Antibody variants against a bacterial DUF1330 domain-containing protein

Target sequence: MTAYAILQADITDLDRYESYKPLAAASVAEYGGSYLLRGGDVVSLEGSPPRSRTVILEFESMDAAKRWYESASYSEARPIRQSASEGSLYLVEA

Starting antibody Fv, with heavy (HC) and light (LC) chains each numbered sequentially: VH: QVQLVQSGAEVKKPGASVKVSCKASGYTFTDYVAHWVRQAPGQGLEWMGRIYYKNGNTKYAPRLQDRVTMTRDTSTSTVYMELSSLRSEDTAVYYCARADIYAKFSFEYWGQGTTVTVSS VL: DVVMTQSPLSLPVTLGQPASISCKSSQSVEDSTGDIYLNWFQQRPGQSPRRLIYEGSKRDSGVPDRFSGSGSGTDFTLKISRVEAEDVGVYYCMQTKQEPLTFGQGTRLEIK

In silico complex, binder last:
């Protein structure tokens, strides 16, 4: 069953976030993920305004997405993202 | 400088399969993404899919995913693209390309191309 | 899919004159952090494509400075300040923001 990783974030340190991006992208490619949405324009329709950046990744399964998140490659990138932004990263099964 | 050298031209009948190779030379590299792109005669470029060389993970264009398979052989520094159930509209030049992760995955190097002709 | 639309599709130009090629995408190929996922390739007659421009405006190694790229969001332009005989070929834009990766239809540059 296809799984999606959804990142919703406000960037607090753009320079540090820039160093995260290539490491994250490499880890996604390594684990068979695809970018479906990468920082597109956000239009607020209802409720509290969403965070300013949304990224959606597609993986072949929930297990593949979990392996990606826990991988050595993404573990190198994760602290950089966490120190440079505030938000959530979660998995959703299709 | 990296060079991508592809296998030679092929002529196939409808319903057959073709397997094209792309061998990297120049320097040792293990952490890259190889892409395959095709170009029908007189037409533009169509992305077919990619393979992460280090571990063999693949993603294919949805229009081709039922017919395309990409593999690699780390002992020969070679990636492969196989297209099955060939049709006349699969007649094209097939290119491999290497993505530059640090340039937003732009295609830094291209192979010379492999002509595949599908005719009855 | 992100649709990439080039204009013109055929571009006859006099040697030494400037040339300009437009590439428009159906959705932004720039993200909220300012990254640009737009590339330009040159395909000379009988040859494979060659990268000219990446990230919208950065020239690849060995590309003459008469080539320049510009634009943002959905609208991008490749310019050649003075066309030379060796510039004959087809030019493609490509986006790498999301899969499937997509190319423009190509612009055939010819010397008239």
């Amino acid at each position: 069953m296809t799984a999606y990783a959804i990142l919703q974030a406000d960037i607090t340190d753009l320079d540090r976030y820039e160093s995260y991006k290539p490491l994250a992208a490499a880890s996604v490619a390594e684990y068979g993920g695809s970018y479906l949405l990468r920082g597109g324009d956000v239009v607020s329709l209802e409720g509290s305004p969403p965070r300013s950046r949304t990224v959606i990744l597609e993986f072949e399964s929930m297990d593949a997405a979990k392996r990606w998140y826990e991988s050595a490659s993404y573990s190198e990138a994760r602290p950089i993202r966490q120190s440079a932004s505030e938000g959530s990263l979660y998995l959703v099964e299709a | 400088q990296v060079q991508l050298v592809q296998s030679g031209a092929e002529v196939k009948k409808p319903g057959a399969s073709v397997k094209v190779s792309c061998k990297a030379s120049g320097y040792t590299f293990t952490d890259y993404v190889a892409h395959w792109v095709r170009q029908a005669p007189g037409q533009g470029l169509e992305w077919m899919g990619r393979i992460y060389y280090k571990n063999g993970n693949t993603k294919y264009a949805p229009r081709l995913q039922d017919r395309v398979t990409m593999t690699r052989d780390t002992s020969t520094s070679t990636v492969y693209m196989e297209l099955s159930s060939l049709r006349s509209e699969d007649t094209a030049v097939y290119y491999c390309a290497r993505a530059d992760i640090y340039a937003k995955f732009s295609f830094e190097y291209w192979g010379q191309g492999t002509t595949v002709t599908v005719s009855s | 899919d992100v649709v990439m639309t080039q204009s013109p599709l055929s571009l006859p130009v006099t040697l030494g004159q400037p040339a300009s090629i437009s590439c428009k995408s159906s959705q932004s190929v720039e993200d909220s952090t300012g990254d640009i996922y737009l590339n330009w390739f040159q395909q000379r007659p009988g040859q494979s494509p060659r990268r000219l421009i990446y990230e919208g405006s950065k020239r690849d190694s060995g590309v003459p400075d008469r080539f320049s790229g510009s634009g943002s969001g959905t609208d991008f332009t490749l310019k050649i300040s003075r066309v030379e005989a060796e510039d004959v070929g087809v030019y493609y834009c490509m986006q790498t923001k999301q899969e499937p990766l997509t190319f423009g239809q190509g612009t055939r540059l010819e010397i008239k």

All structures and binding effects described here were inferred by computation, not observed in experiments.

1. Serine in place of HC Lys59 was predicted to weaken binding. The lysine had rested against target Gly32 and formed a salt bridge with target Glu58. Serine could not be placed reliably, but it probably lacked the reach and charge to stand in. The starting design remained the current lead.

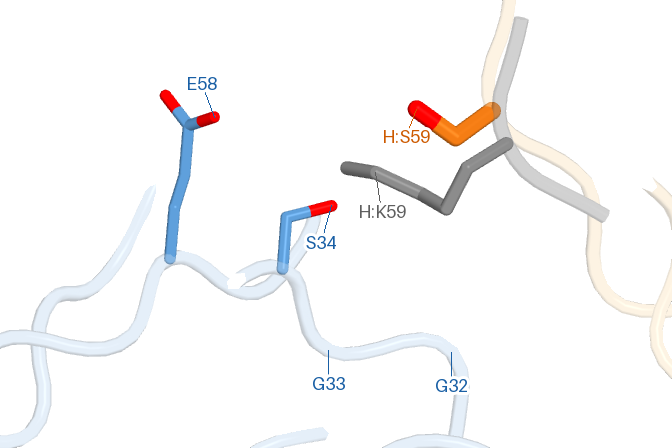
Serine in place of HC Lys59 near target Gly32 and Glu58, with the old side chain gray, the new one orange and target residues blue. Each close-up shows one of several predicted models, with close polar atoms joined by dashes; a bond that most other predictions lack is treated as absent in the text.

2. With valine in place of HC Asn57 and proline in place of HC Lys104, the mutant was expected to be a much stronger binder, and it became the current lead. Valine gave up a hydrogen bond to the backbone of target Glu30 and only grazed that region. Proline settled against target Ala25, whereas lysine had made no lasting contact. A compact nonpolar ring may suit this helix surface, although neither replacement was tested alone.

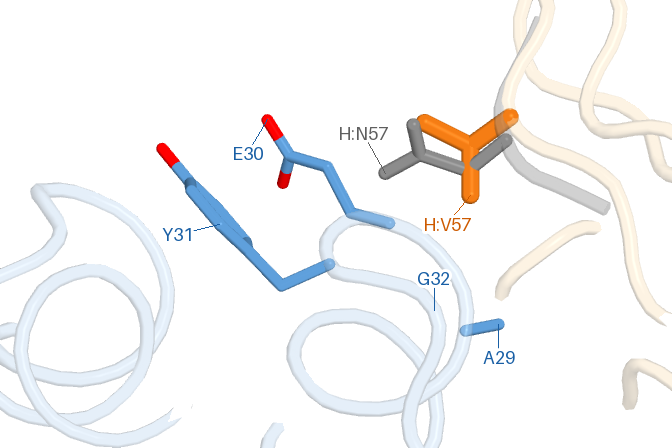
Valine in place of HC Asn57, with target Ala29 through Gly32.

3. Isoleucine in place of LC Gln98 was predicted to strengthen binding and was carried forward. Glutamine had scarcely reached target Tyr35 and Leu36, while isoleucine packed against both. A branched hydrocarbon probably matched these strand residues better than a polar amide did.

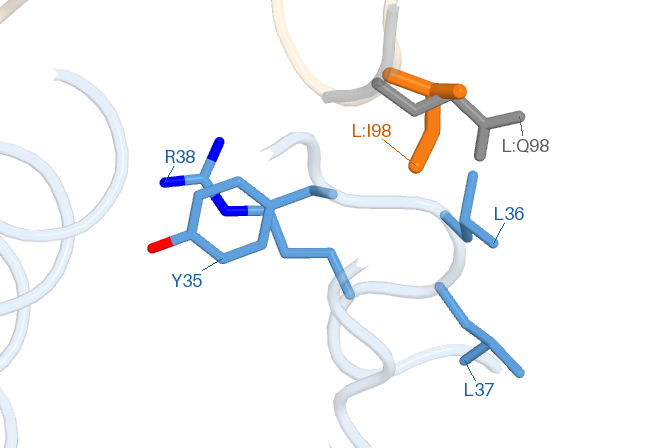
Isoleucine in place of LC Gln98, with target Tyr35 and Leu36.

4. Methionine in place of HC Tyr102, together with valine in place of LC Ile98, left predicted binding about the same. Methionine kept the contacts with target Pro22 and Leu23 but not Ala26, and valine still met target Tyr35 and Leu36. Most of the nonpolar packing thus survived. Neither replacement was retained.

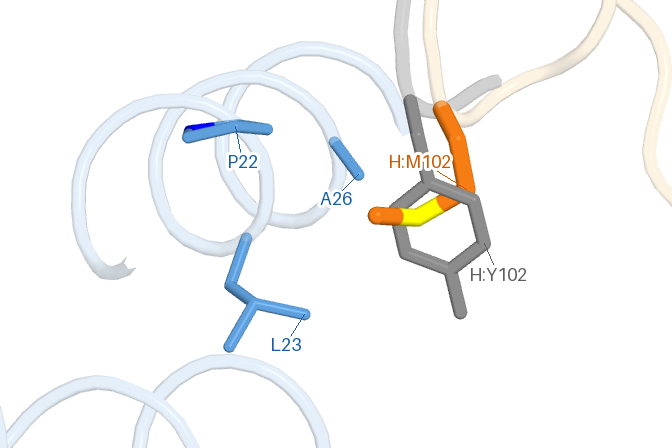
Methionine in place of HC Tyr102, with target Pro22, Leu23 and Ala26.

5. Asparagine in place of LC Asp35 and tryptophan in place of LC Thr96 were together predicted to weaken binding greatly, and were dropped. Asparagine hydrogen-bonded to target Glu18 and Lys21, removing a like-charge pairing with the former but also a salt bridge with the latter. Tryptophan, like threonine, only brushed target Arg38. The lost charge, the added bulk or both could have been responsible.

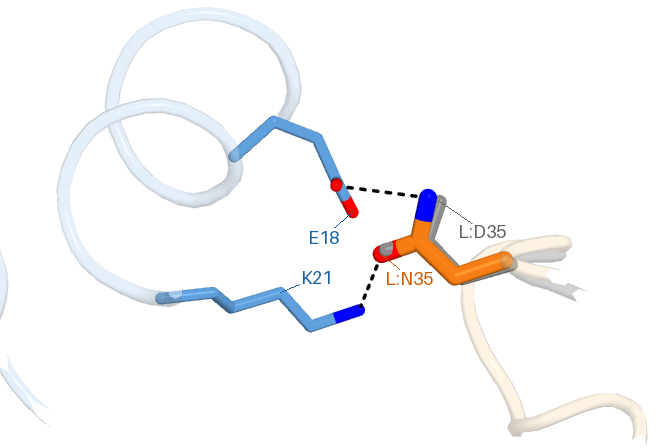
Asparagine in place of LC Asp35, with target Glu18 and Lys21.

6. The mutant with tryptophan in place of HC Ile101 was expected to be a weaker binder and was set aside. Isoleucine had lain against target Ala26. Tryptophan met target Leu23 instead, and neighboring HC Tyr102 lost contact with target Pro22 and Ala26, suggesting that the large ring disturbed the loop's fit.

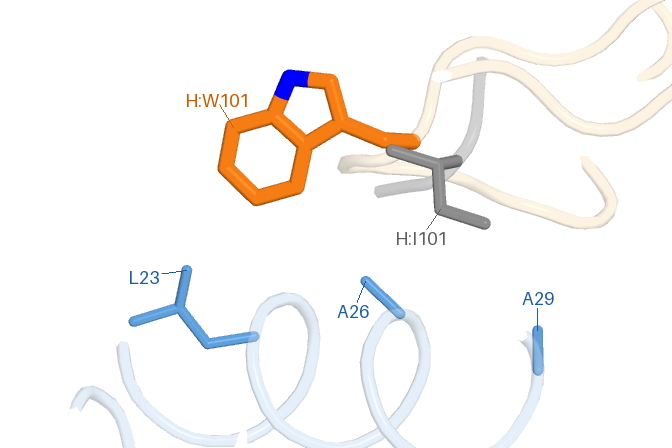
Tryptophan in place of HC Ile101, with target Leu23, Ala26 and Ala29.

7. Asparagine in place of LC Thr96 was predicted to strengthen binding, and this mutant became the current lead. Both residues made only marginal contact with target Arg38, so local contacts did not explain the gain. Elsewhere, HC Tyr52 and Pro104 gained contact with target Ala29, and the bridge from HC Lys59 to target Glu58 reappeared, hinting at an indirect effect.

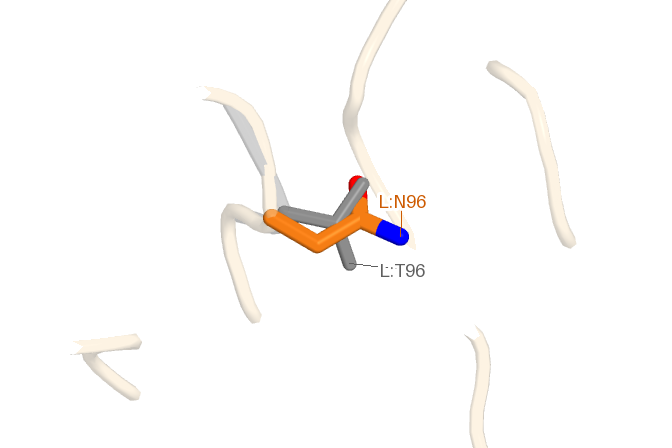
Asparagine in place of LC Thr96, with no target residue near enough to draw.

8. Tryptophan in place of LC Lys97 made little difference to predicted binding and was not kept. It preserved the backbone hydrogen bond and packing with target Arg38 and also reached target Gly40. LC Asn96 gained a backbone hydrogen bond to that arginine, but LC Ser32 lost contacts with target Gly39 and Arg53, perhaps offsetting the gains.

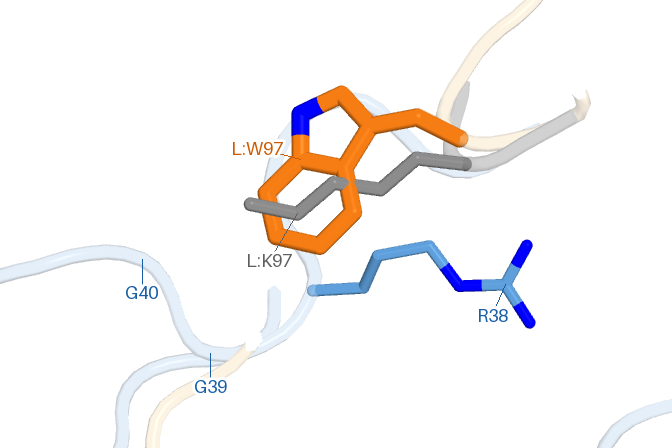
Tryptophan in place of LC Lys97, with target Arg38, Gly39 and Gly40.

9. Combining leucine in place of HC Val57 with histidine in place of HC Lys59 was predicted to weaken binding, so the current lead stood. Leucine made firmer contact with target Tyr31, while histidine lay against target Ser34 rather than Gly32 and formed no bridge to target Glu58. Losing the lysine was a plausible cause, as in mutant 1, though leucine could have contributed.

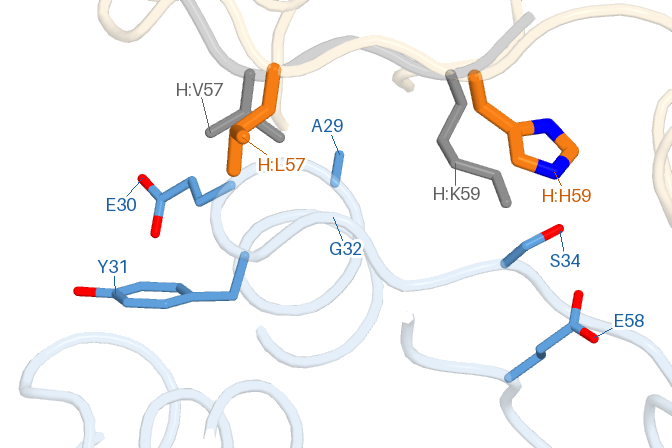
Leucine in place of HC Val57 and histidine in place of HC Lys59, with target Tyr31, Gly32, Ser34 and Glu58.

10. With valine in place of HC Ile101, expected binding was essentially unchanged, and isoleucine stayed. The shorter side chain only skimmed target Ala25 and Ala26. Taken with mutant 6, this suggested that close packing here mattered less than avoiding bulk.

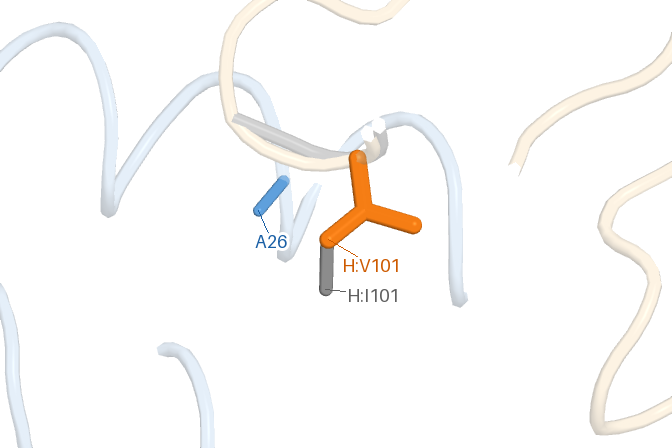
Valine in place of HC Ile101, with target Ala26.

11. Tryptophan in place of HC Val33 gave a mutant expected to be a weaker binder, which was discarded. Valine had hardly touched target Ala29, whereas tryptophan covered target Ala29 and Glu30. However, HC Tyr52 lost contact with target Ala29, and HC Ile101 with target Ala26. The ring seemed to gain its contacts by crowding its neighbors.

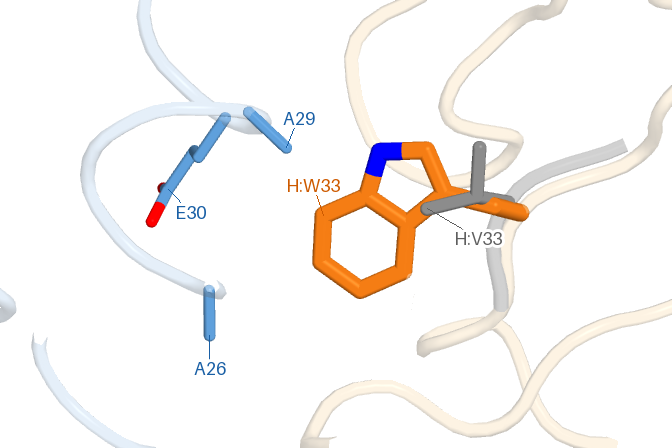
Tryptophan in place of HC Val33, with target Ala26, Ala29 and Glu30.

12. Tyrosine in place of LC Asp31 was predicted to weaken binding sharply and was rejected. Aspartate had formed salt bridges with target Lys21 and Arg53. Tyrosine lay against target Lys21, Arg38 and Arg53 and hydrogen-bonded to the last, but this apparently could not replace a negative charge amid basic residues.

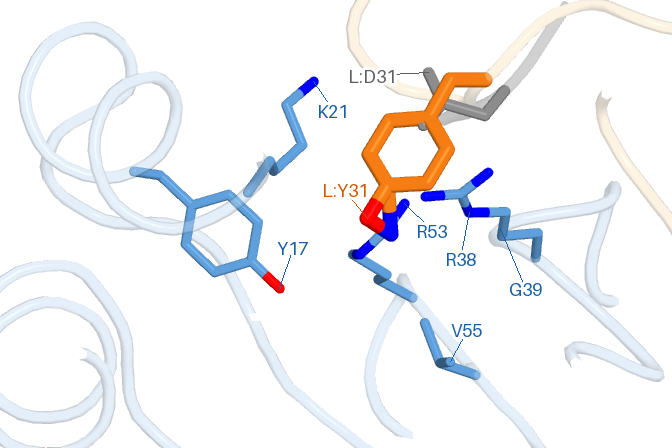
Tyrosine in place of LC Asp31, with target Lys21, Arg38, Gly39 and Arg53.

13. The mutant carrying glutamine in place of LC Ser32 was expected to bind about as well as the current lead, which stayed. Both residues made a backbone-to-backbone hydrogen bond with target Gly39 and a hydrogen bond to target Arg53. The longer side chain found no new partner, and LC Thr33 lost its packing against target Tyr17 and Arg53.

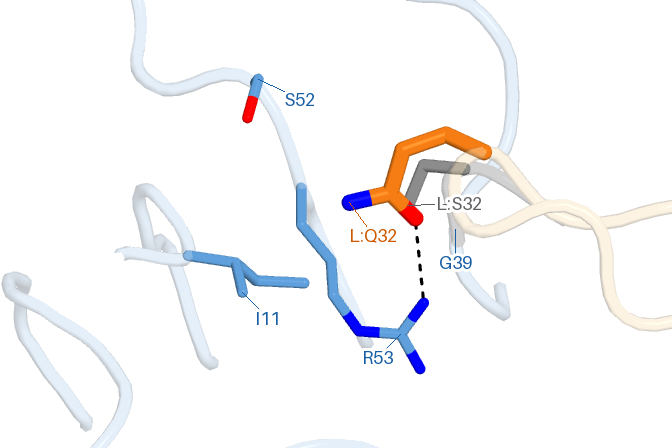
Glutamine in place of LC Ser32, with target Gly39 and Arg53.

14. Phenylalanine in place of HC Tyr52 had no appreciable effect on predicted binding and was not adopted. Either ring rested on target Ala29 and Glu30, so the tyrosine hydroxyl appeared dispensable.

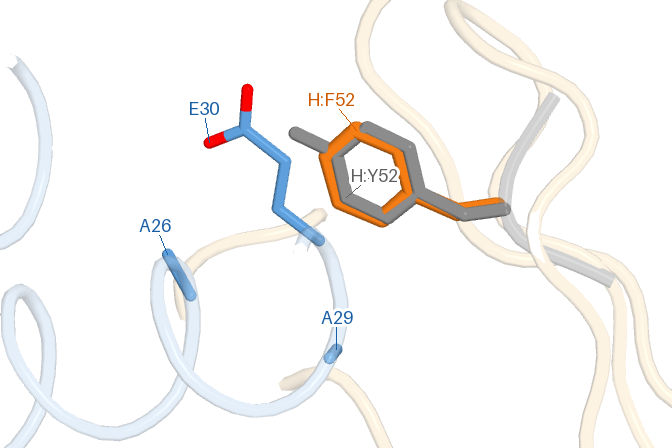
Phenylalanine in place of HC Tyr52, with target Ala29 and Glu30.

15. Proline in place of HC Tyr102 left expected binding much as it was, and tyrosine stayed. Proline held target Pro22 but not Leu23 or Ala26, and HC Pro104 picked up that alanine, possibly compensating. The bridge from HC Lys59 to target Glu58 also disappeared, which suggested that the lysine's value did not rest on that bridge alone.

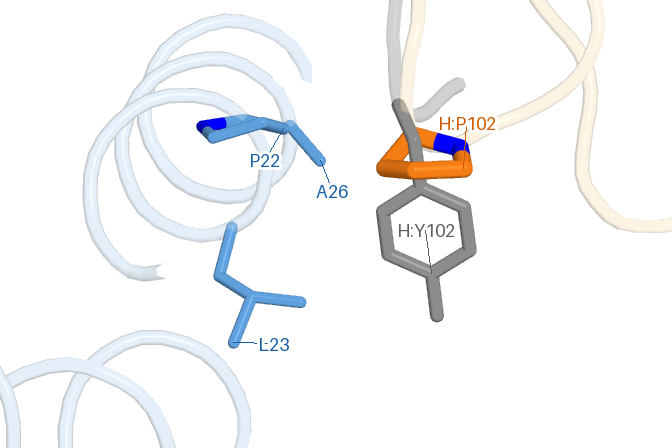
Proline in place of HC Tyr102, with target Pro22, Leu23 and Ala26.

16. Tryptophan in place of HC Phe105 was predicted to be roughly neutral for binding and was not carried forward. It kept the contact with target Tyr35 and added target Ala29, while HC Ile101 lost target Ala26. The larger ring seemed to trade one contact for another.

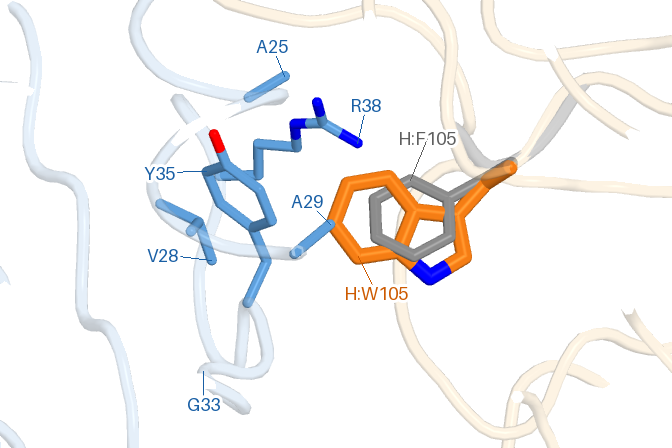
Tryptophan in place of HC Phe105, with target Ala29 and Tyr35.

17. With phenylalanine in place of both HC Tyr52 and LC Lys97, predicted binding stayed level, and the current lead was retained. HC Phe52 still met target Ala29 and Glu30, and LC Phe97 kept the packing and backbone hydrogen bond with target Arg38, a bond that needs no particular side chain. LC Ser32 and Thr33 lost some packing without evident cost.

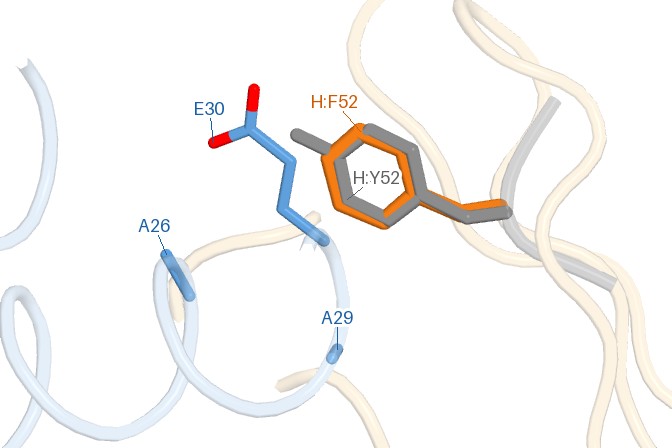
Phenylalanine in place of HC Tyr52, with target Ala26, Ala29 and Glu30.

18. Lysine in place of HC Arg50, paired with glutamate in place of LC Asp35, gave a mutant expected to be a far weaker binder, which was not kept. Lysine still hydrogen-bonded to the backbone of target Gly33, and glutamate still bridged to target Lys21 near target Glu18. The contacts did not explain the loss. Altered side-chain geometry at either site may have mattered even with charge conserved.

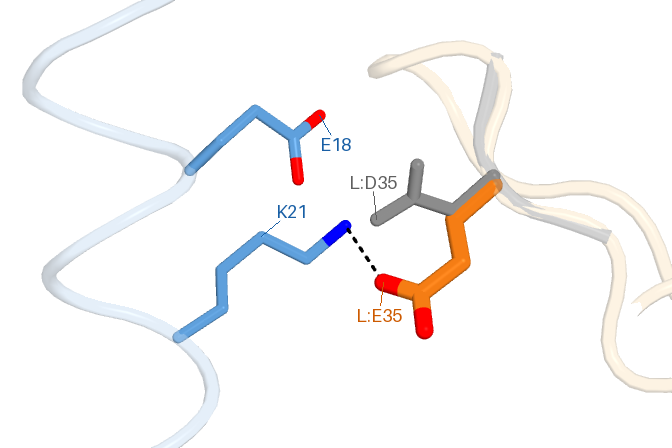
Glutamate in place of LC Asp35, with target Glu18 and Lys21.

The best design overall was mutant 7, which carried HC Val57, HC Pro104, LC Asn96 and LC Ile98. Its interface was modelled with confidence, and it was expected to be a much stronger binder than the starting antibody.

Its sequence: VH: QVQLVQSGAEVKKPGASVKVSCKASGYTFTDYVAHWVRQAPGQGLEWMGRIYYKNGVTKYAPRLQDRVTMTRDTSTSTVYMELSSLRSEDTAVYYCARADIYAPFSFEYWGQGTTVTVSS VL: DVVMTQSPLSLPVTLGQPASISCKSSQSVEDSTGDIYLNWFQQRPGQSPRRLIYEGSKRDSGVPDRFSGSGSGTDFTLKISRVEAEDVGVYYCMQNKIEPLTFGQGTRLEIK

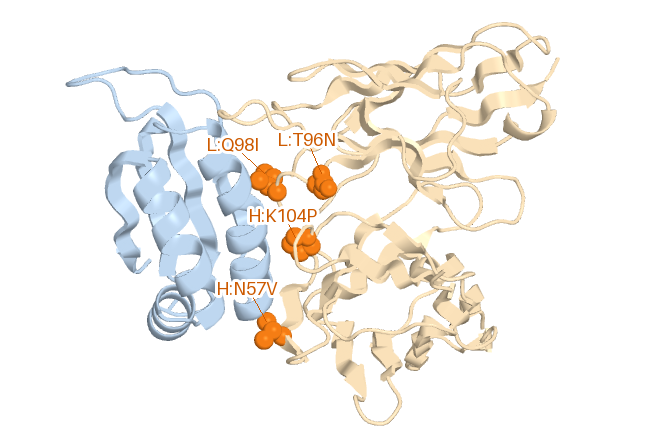
The whole final complex, with the target pale blue, the binder pale orange and side chains that differ from the start as orange spheres.

The predictions favored a binder that combined well-placed charges with close nonpolar packing. They preferred aspartate at LC 31, facing target Lys21 and Arg53, and lysine at HC 59, near target Gly32 and Glu58. LC Asp35, beside target Lys21, and HC Arg50, at the backbone of target Gly33, also seemed worth preserving, although both were changed only in double mutants.

For packing, the predictions favored a branched nonpolar side chain at LC 98 against target Tyr35, and HC Pro104 against target Ala25 and Ala29, in combination with HC Val57. Asparagine was preferred at LC 96 despite little direct contact. The aromatic rings tried at HC 52 and HC 105 served about equally, and HC 102, LC 32 and LC 97 tolerated quite different side chains. The predictions argued against tryptophan at HC 33 or HC 101, against exchanging the favored charges for neutral residues, and against assuming that a replacement of like charge would be harmless.